Side-chain substitutions in a minibinder against an actinomycete carrier domain

The target is a carrier domain-containing protein from Actinomycetes.

Target sequence: MSDVLEQKIDGILKEVAELPESFEILGEQNLRSDLGIDSLSMIDLVMHVENKLDINIDEESVGNFATVADLQRHVRELVANPVS

Starting minibinder: SPATPKDVEDFIEAVYNLKRQIRHARTSGEAERAIRDIDRLIEKVKNVEVGDSEYVRYRLERIVKILERNRQIAEKRLAKLREKERRERENN

Folding the sequences together gives this model.
């Protein structure tokens, strides 16, 4: 099933990176070098994702996000296994 | 004197601290305080003297935009806390 969660994340990525709606988000794309998401944009991205999905992403985990797939995987884990 | 790259990094650290403050707000009063702190930081960043550095100018502008988005998130957090507080009164 193409994941509604991935569609939400991809939408937020395009918004934060100011990419056109026609831009294709692929899991292997690097957040910084392919999408232009620098450290400030990463803060913005994480906050949008946390707010949209009502989750908490630790700042240490953010340091491990290199690709779109890394972000998608971590978010999926948090949604599937919420930790209080 | 004009803001330096160090001042920009201090502002970025303040943005991180506000993100943590919003996340850890347990009461509507705490969320309201976070909103006030965001407004104070926005004003501080907007009033800082900017010299000839495009680096500093660009990053300060982005910091303000991020803070404005932080404010929207804090308002959503506040609404959630008010609803939680209402439900707790109903259950007690």
């Amino acid at each position: 099933m193409s994941d509604v969660l991935e569609q939400k994340i991809d939408g937020i990525l395009k918004e934060v990176a100011e990419l056109p709606e026609s831009f294709e988000i692929l899991g292997e794309q690097n957040l910084r070098s392919d999408l232009g998401i620098d450290s400030l944009s990463m803060i913005d991205l994480v906050m949008h994702v946390e707010n949209k999905l009502d989750i908490n992403i630790d700042e240490e985990s953010v340091g491990n996000f290199a690709t779109v797939a890394d972000l998608q995987r971590h978010v999926r884990e948090l949604v599937a296994n919420p930790v209080s | 004197s004009p803001a330096t790259p160090k001042d920009v990094e201090d502002f970025i650290e303040a943005v991180y601290n506000l993100k943590r403050q919003i996340r850890h707000a347990r009461t509507s009063g705490e969320a309201e305080r976070a909103i006030r702190d965001i407004d104070r930081l926005i004003e501080k960043v907007k009033n800082v003297e900017v010299g000839d550095s495009e680096y500093v100018r660009y990053r300060l502008e982005r910091i303000v935009k991020i803070l404005e988005r932080n404010r929207q998130i804090a308002e959503k957090r506040l609404a959630k806390l008010r609803e939680k507080e209402r439900r707790e009164r109903e259950n007690n």

All structures and binding outcomes described here are predicted by computation rather than measured.

The first mutant, V15K+K80R, is a far poorer predicted binder than the starting design, which remains the current lead. In the lead, binder V15 on helix 1 grazes target I43, and binder K80 on helix 3 forms a salt bridge with target D54. The mutant cannot be placed reliably on the target. A charge beside the nonpolar I43 is a plausible cause, although the two substitutions are not separated.

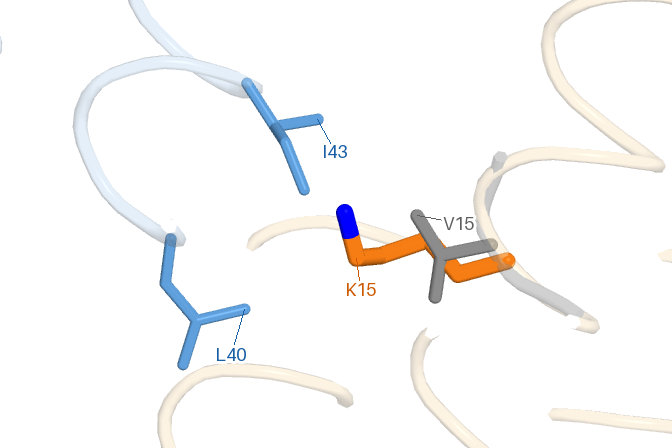
V15K, laid onto the lead's pose near target L40 and I43, with the old side chain in gray, the new one in orange and target residues in blue. In every panel, a dashed line is a polar contact in that particular model; only those that persist from model to model count as bonds in the text.

R20G leaves predicted binding essentially unchanged, and the lead is retained. Binder R20, on helix 1, forms a salt bridge with target E59, whereas glycine hardly reaches that residue. Since the whole side chain can go at no evident cost, the ion pair probably contributes little, as is common where water competes for both charges.

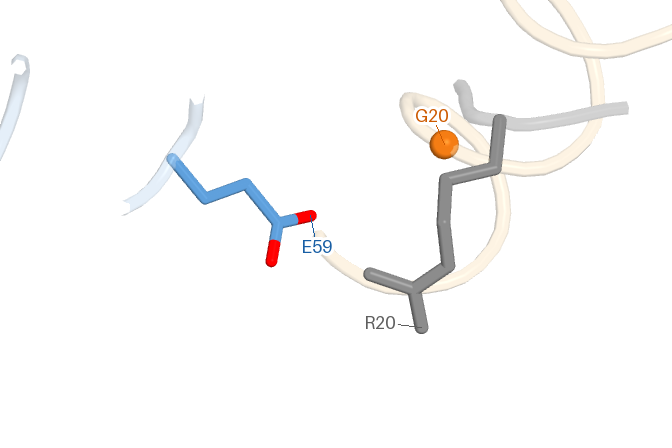
R20G beside target E59.

With R23E+K80R, predicted binding is reduced, and the pair is set aside. In the lead, R23 on helix 1 rests against target N56 and hydrogen-bonds to it. The mutant has no dependable binding geometry. Target E50 and D58 lie nearby, so a glutamate may be repelled where an arginine is welcome, but a contribution from K80R cannot be excluded.

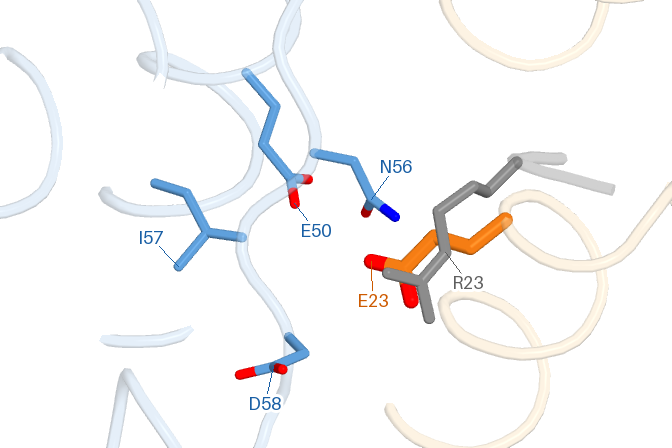
R23E with target E50, N56, I57 and D58.

I66V gives a better predicted binder and becomes the current lead. On helix 3, valine lies against target L40 and D44 just as isoleucine does, while binder K19 gains contact with target V46. Valine keeps the branch at the beta carbon but is one carbon smaller, which may let the binder settle more comfortably against the target helix.

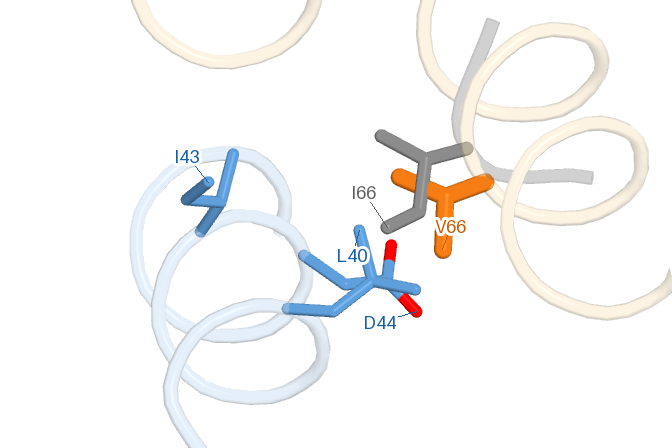
I66V with target L40, I43 and D44.

Predicted binding is sharply reduced by I12W+R69K, and neither substitution is kept. In the lead, I12 on helix 1 lightly touches target S39 and I43, and R69 on helix 3 pairs with target D44. No trustworthy complex emerges for the mutant. The indole may be too bulky for its site, or the shorter lysine may serve D44 less well.

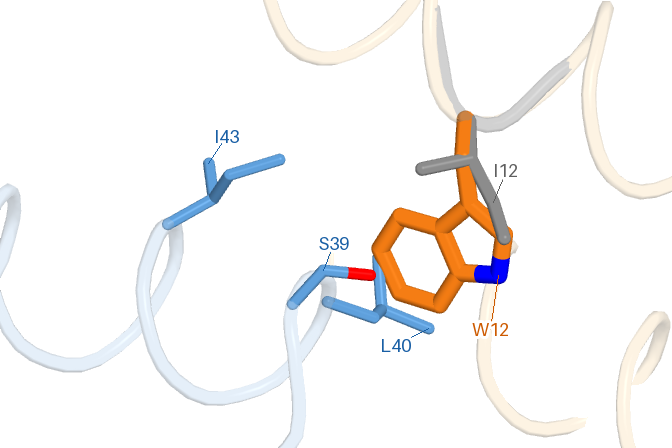
I12W, laid onto the lead's pose, with target S39, L40 and I43.

R20Y+I63L is a poorer predicted binder, so the lead stands. Tyrosine gives up the salt bridge to target E59 and finds no lasting partner, while leucine on helix 3 keeps the contact that I63 makes with target L40. Elsewhere, binder K19 loses target I43 and binder I73 loses target H48. Because R20G is tolerated, the missing bridge is an unlikely explanation; the bulk of tyrosine or the altered branching of leucine is more plausible.

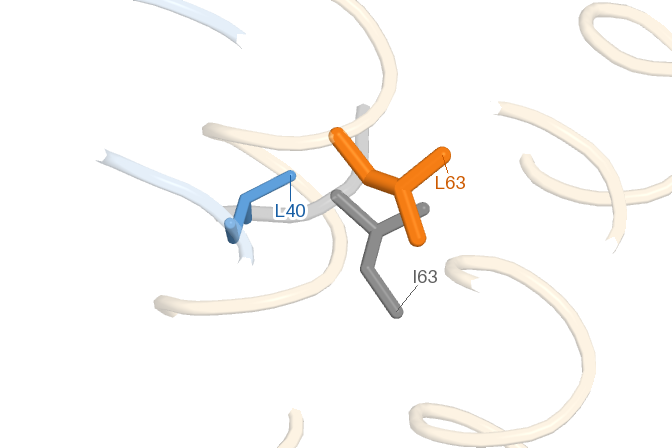
I63L beside target L40.

For R62D+K80R, predicted binding is about the same, and the lead is not replaced. In the lead, R62 on helix 3 forms a salt bridge with target D38, lies along L40 and hydrogen-bonds to S41. The mutant docks differently: its D62 makes a backbone hydrogen bond with target N51, and its R80 has no stable partner. The similar outcome therefore does not show that aspartate suits the site arginine occupies.

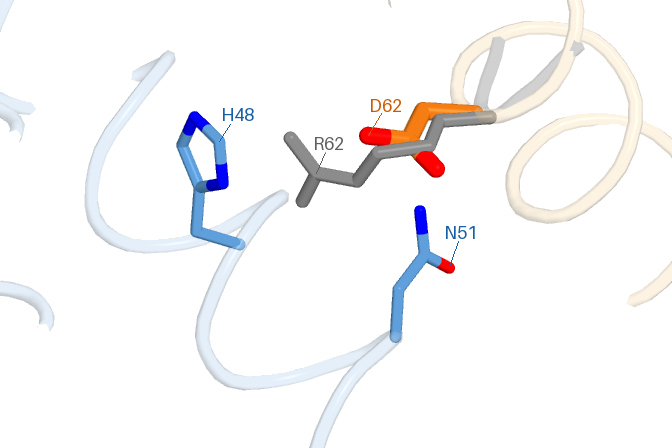
R62D, with the old binder laid onto the new pose, near target H48 and N51.

R59Q+R69F greatly improves predicted binding, and both substitutions join I66V in the current lead. Binder position 59, on helix 3, only brushes target D38 with either side chain. Position 69 trades its salt bridge with target D44 for packing against M47, H48 and N51. Binder K76 gains a hydrogen bond to target N51, while binder K19, R23 and I63 lose contacts with target I43, N56 and L40, respectively. Aromatic rings pair well with methionine and histidine, making F69 the likelier source of the gain, though it is not introduced alone.

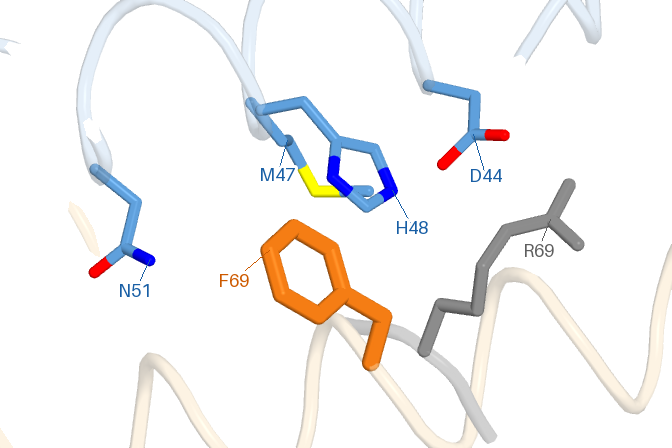
R69F with target D44, M47, H48 and N51.

K19Y+R62Y reduces predicted binding and is not carried forward. Binder K19, on helix 1, lays its chain across target V46 and M47 and forms a salt bridge with E50. Tyrosine keeps M47 and hydrogen-bonds to E50, but lacks the charge and the V46 contact. At binder position 62, tyrosine abandons the bridge to target D38, lying against L40, S41 and D44 and hydrogen-bonding to the last. Added packing of binder V66 and I73 on target M47 apparently fails to compensate for these losses.

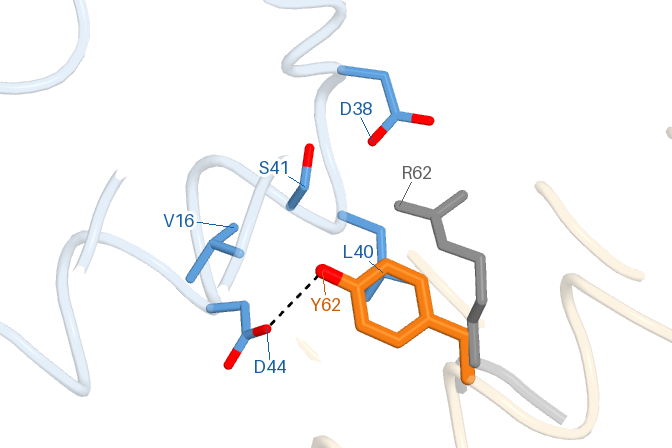
R62Y with target V16, D38, L40, S41 and D44.

The mutant I73F is a much poorer predicted binder, leaving the lead in place. Isoleucine at this helix 3 position touches target N51, and phenylalanine touches both N51 and M47. The contacts alone do not explain the loss. A rigid ring one turn from binder F69 may crowd this part of the interface.

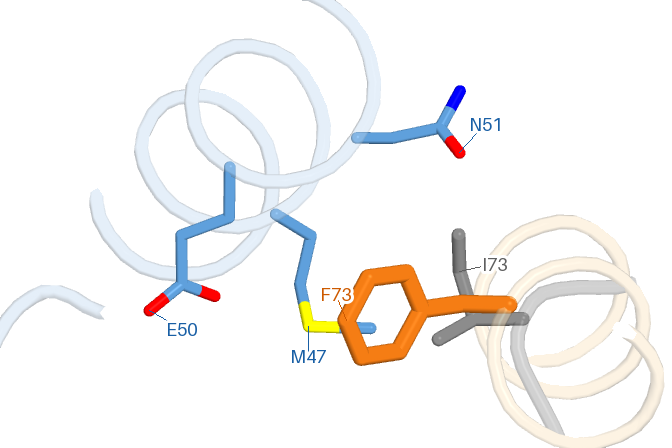
I73F with target M47, E50 and N51.

With R23K+F69A, predicted binding is reduced, and the lead holds. Lysine preserves the salt bridge that binder R23 now makes with target E50 and adds hydrogen bonds to target N56 and the backbone of I57. Alanine, however, scarcely reaches target M47 and H48, and binder K76 loses its hydrogen bond to target N51. Removal of the ring is the more likely cause, in keeping with the result for R59Q+R69F.

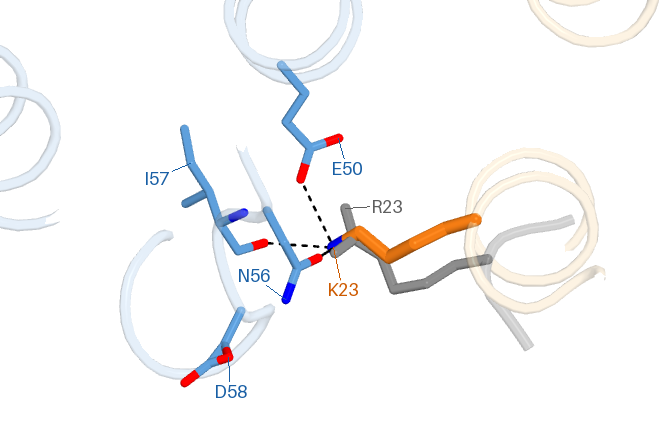
R23K with target E50, N56, I57 and D58.

K19I+R23L is a far poorer predicted binder and is dropped. Both original side chains form salt bridges with target E50. Their replacements offer only nonpolar contact, I19 with target I43 and M47, and L23 with M47. The E50 carboxylate thus loses both partners, and leaving it uncompensated beside hydrophobic groups may cost more than the new packing returns.

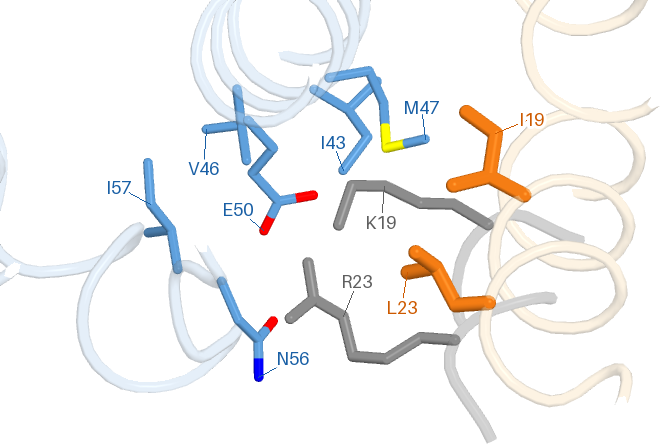
K19I+R23L with target I43, V46, M47, E50, N56 and I57.

K19Y on its own reduces predicted binding, so the lead keeps its lysine. The salt bridge to target E50 again becomes a neutral hydrogen bond, packing on target V46 disappears, and binder V15 loses its contact with target I43. This substitution could account for the result of K19Y+R62Y without any penalty from R62Y. Lysine seems to fit because it offers a hydrocarbon stem to the nonpolar patch and a charge to the acid beside it.

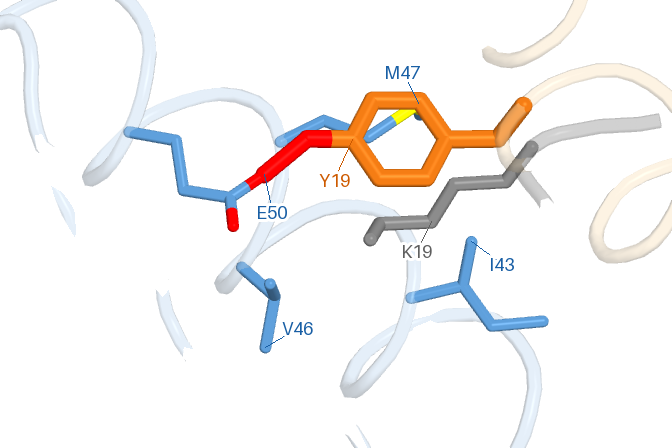
K19Y with target I43, V46, M47 and E50.

Predicted binding is greatly reduced by V66L, and valine stays. Leucine retains target L40 and D44 and also reaches I43; binder I63 regains target L40, while binder R20 loses its packing on target E59. Taken with I66V, this suggests a tight site that prefers a small, beta-branched residue. A side chain can touch more of the target and still fit it less well.

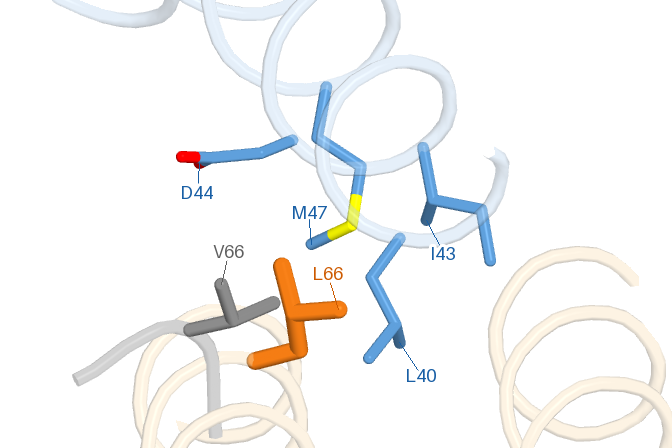
V66L with target L40, I43, D44 and M47.

R20L+I22V, a pair on helix 1, is a better predicted binder and becomes the current lead. Leucine rests against target E59 without the salt bridge, which R20G already suggests is dispensable. Binder position 22 has no persistent target contact before or after. On helix 3, binder I63 gains contact with target L40 and binder I73 with target M47. A subtle reseating of the helices may be responsible, but neither substitution can be credited separately.

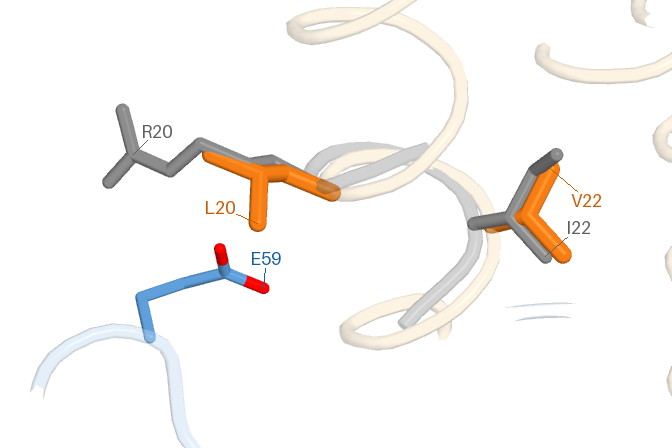
R20L+I22V with target E59.

R23K+F69P yields a poorer predicted binder and is not adopted. In this lead, R23 pairs with target E59 and hydrogen-bonds to the backbone of target I57; lysine keeps both interactions and adds E50 and N56. Proline touches only target H48, giving up M47 and N51, and may also distort helix 3 because it lacks a backbone NH. As with R23K+F69A, the added polar contacts do not appear to make up for the missing ring.

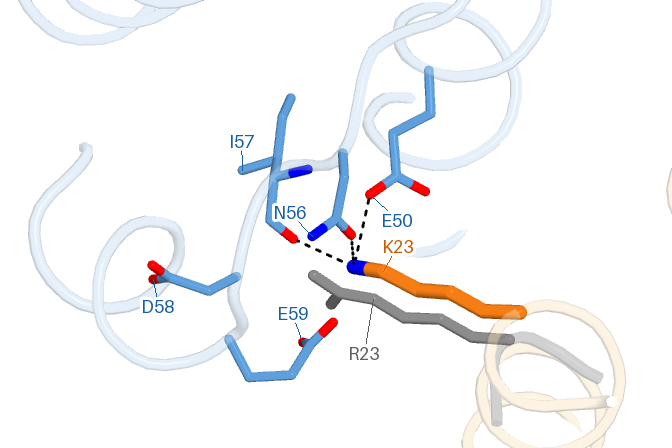
R23K with target E50, N56, I57, D58 and E59.

In Y16V+R62F, predicted binding is strongly reduced, and the lead is retained. Binder Y16, on helix 1, spans target I43 and E59 and hydrogen-bonds to the latter, whereas valine reaches only I43. Phenylalanine at binder position 62 lies on target L40, S41 and D44 but cannot reproduce arginine's polar bonds to D38 and S41. The hydrogen bond from binder Y58 to target E18 also goes, as does some packing by binder K19 and I73. Each substitution removes polar bonding, and either could drive the loss.

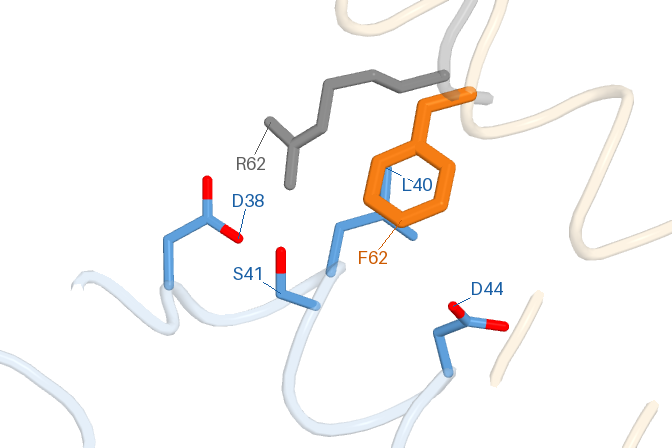
R62F with target D38, L40, S41 and D44.

F69Y+N70L leaves predicted binding about level and does not displace the lead. Tyrosine covers target M47, H48 and N51 as phenylalanine does, adding a hydrogen bond to N51. Next to it on helix 3, leucine touches target M47 just as asparagine does. Unless opposing effects cancel, it is the ring that seems to matter, with little gained from the hydroxyl.

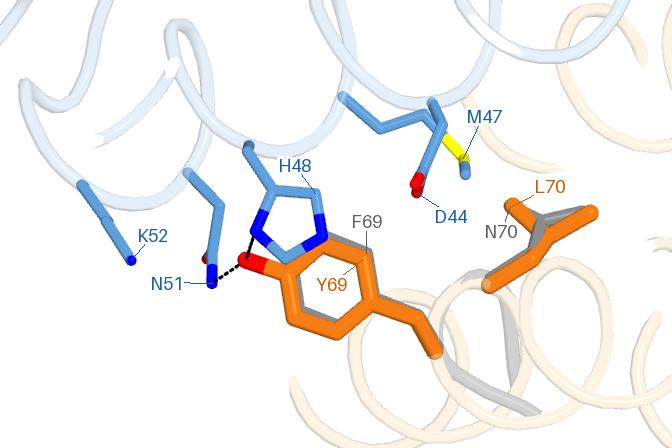
F69Y+N70L with target D44, M47, H48, N51 and K52.

The best design of the series carries R20L+I22V+R59Q+I66V+R69F. It is a far better predicted binder than the start, and its interface is modelled with confidence.

Final sequence: SPATPKDVEDFIEAVYNLKLQVRHARTSGEAERAIRDIDRLIEKVKNVEVGDSEYVRYQLERIVKVLEFNRQIAEKRLAKLREKERRERENN

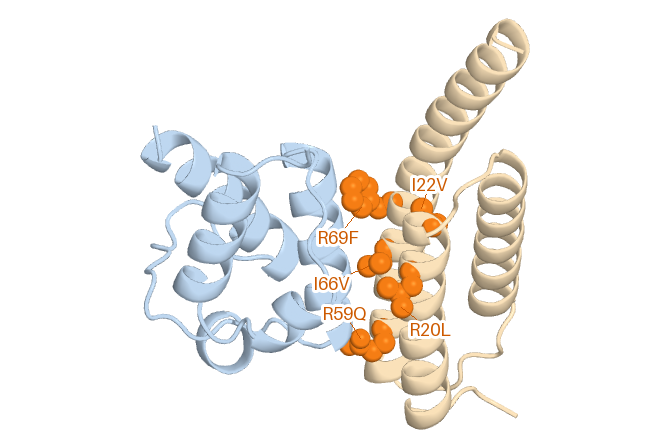
The whole final complex, with the target in pale blue, the binder in pale orange and the side chains that differ from the start as orange spheres.

The predictions favor a binder that covers the target's nonpolar strip of L40, I43, V46 and M47 while answering the acidic residues around it. On binder helix 3, they favor a compact valine at 66, an aromatic ring at 69 against target M47, H48 and N51, and isoleucine rather than phenylalanine at 73. Binder I63 and R62 cover target L40, with R62 also engaging D38 and S41, although the need for arginine there is not established. On helix 1, they favor lysine at 19 for target E50 and, on the evidence of paired substitutions, tyrosine at 16 and a positive charge at 23. Position 20 needs no charge, and position 70 appears to accept asparagine or leucine.

The predictions argue against leucine at binder position 66, added bulk at 73, removal of the ring at 69 and uncharged replacements for the partners of target E50. Less certainly, they also disfavor tryptophan at 12, lysine at 15 and an acid at 23. Across the series, modelled binding follows the fit of size and charge more closely than the sheer extent of contact.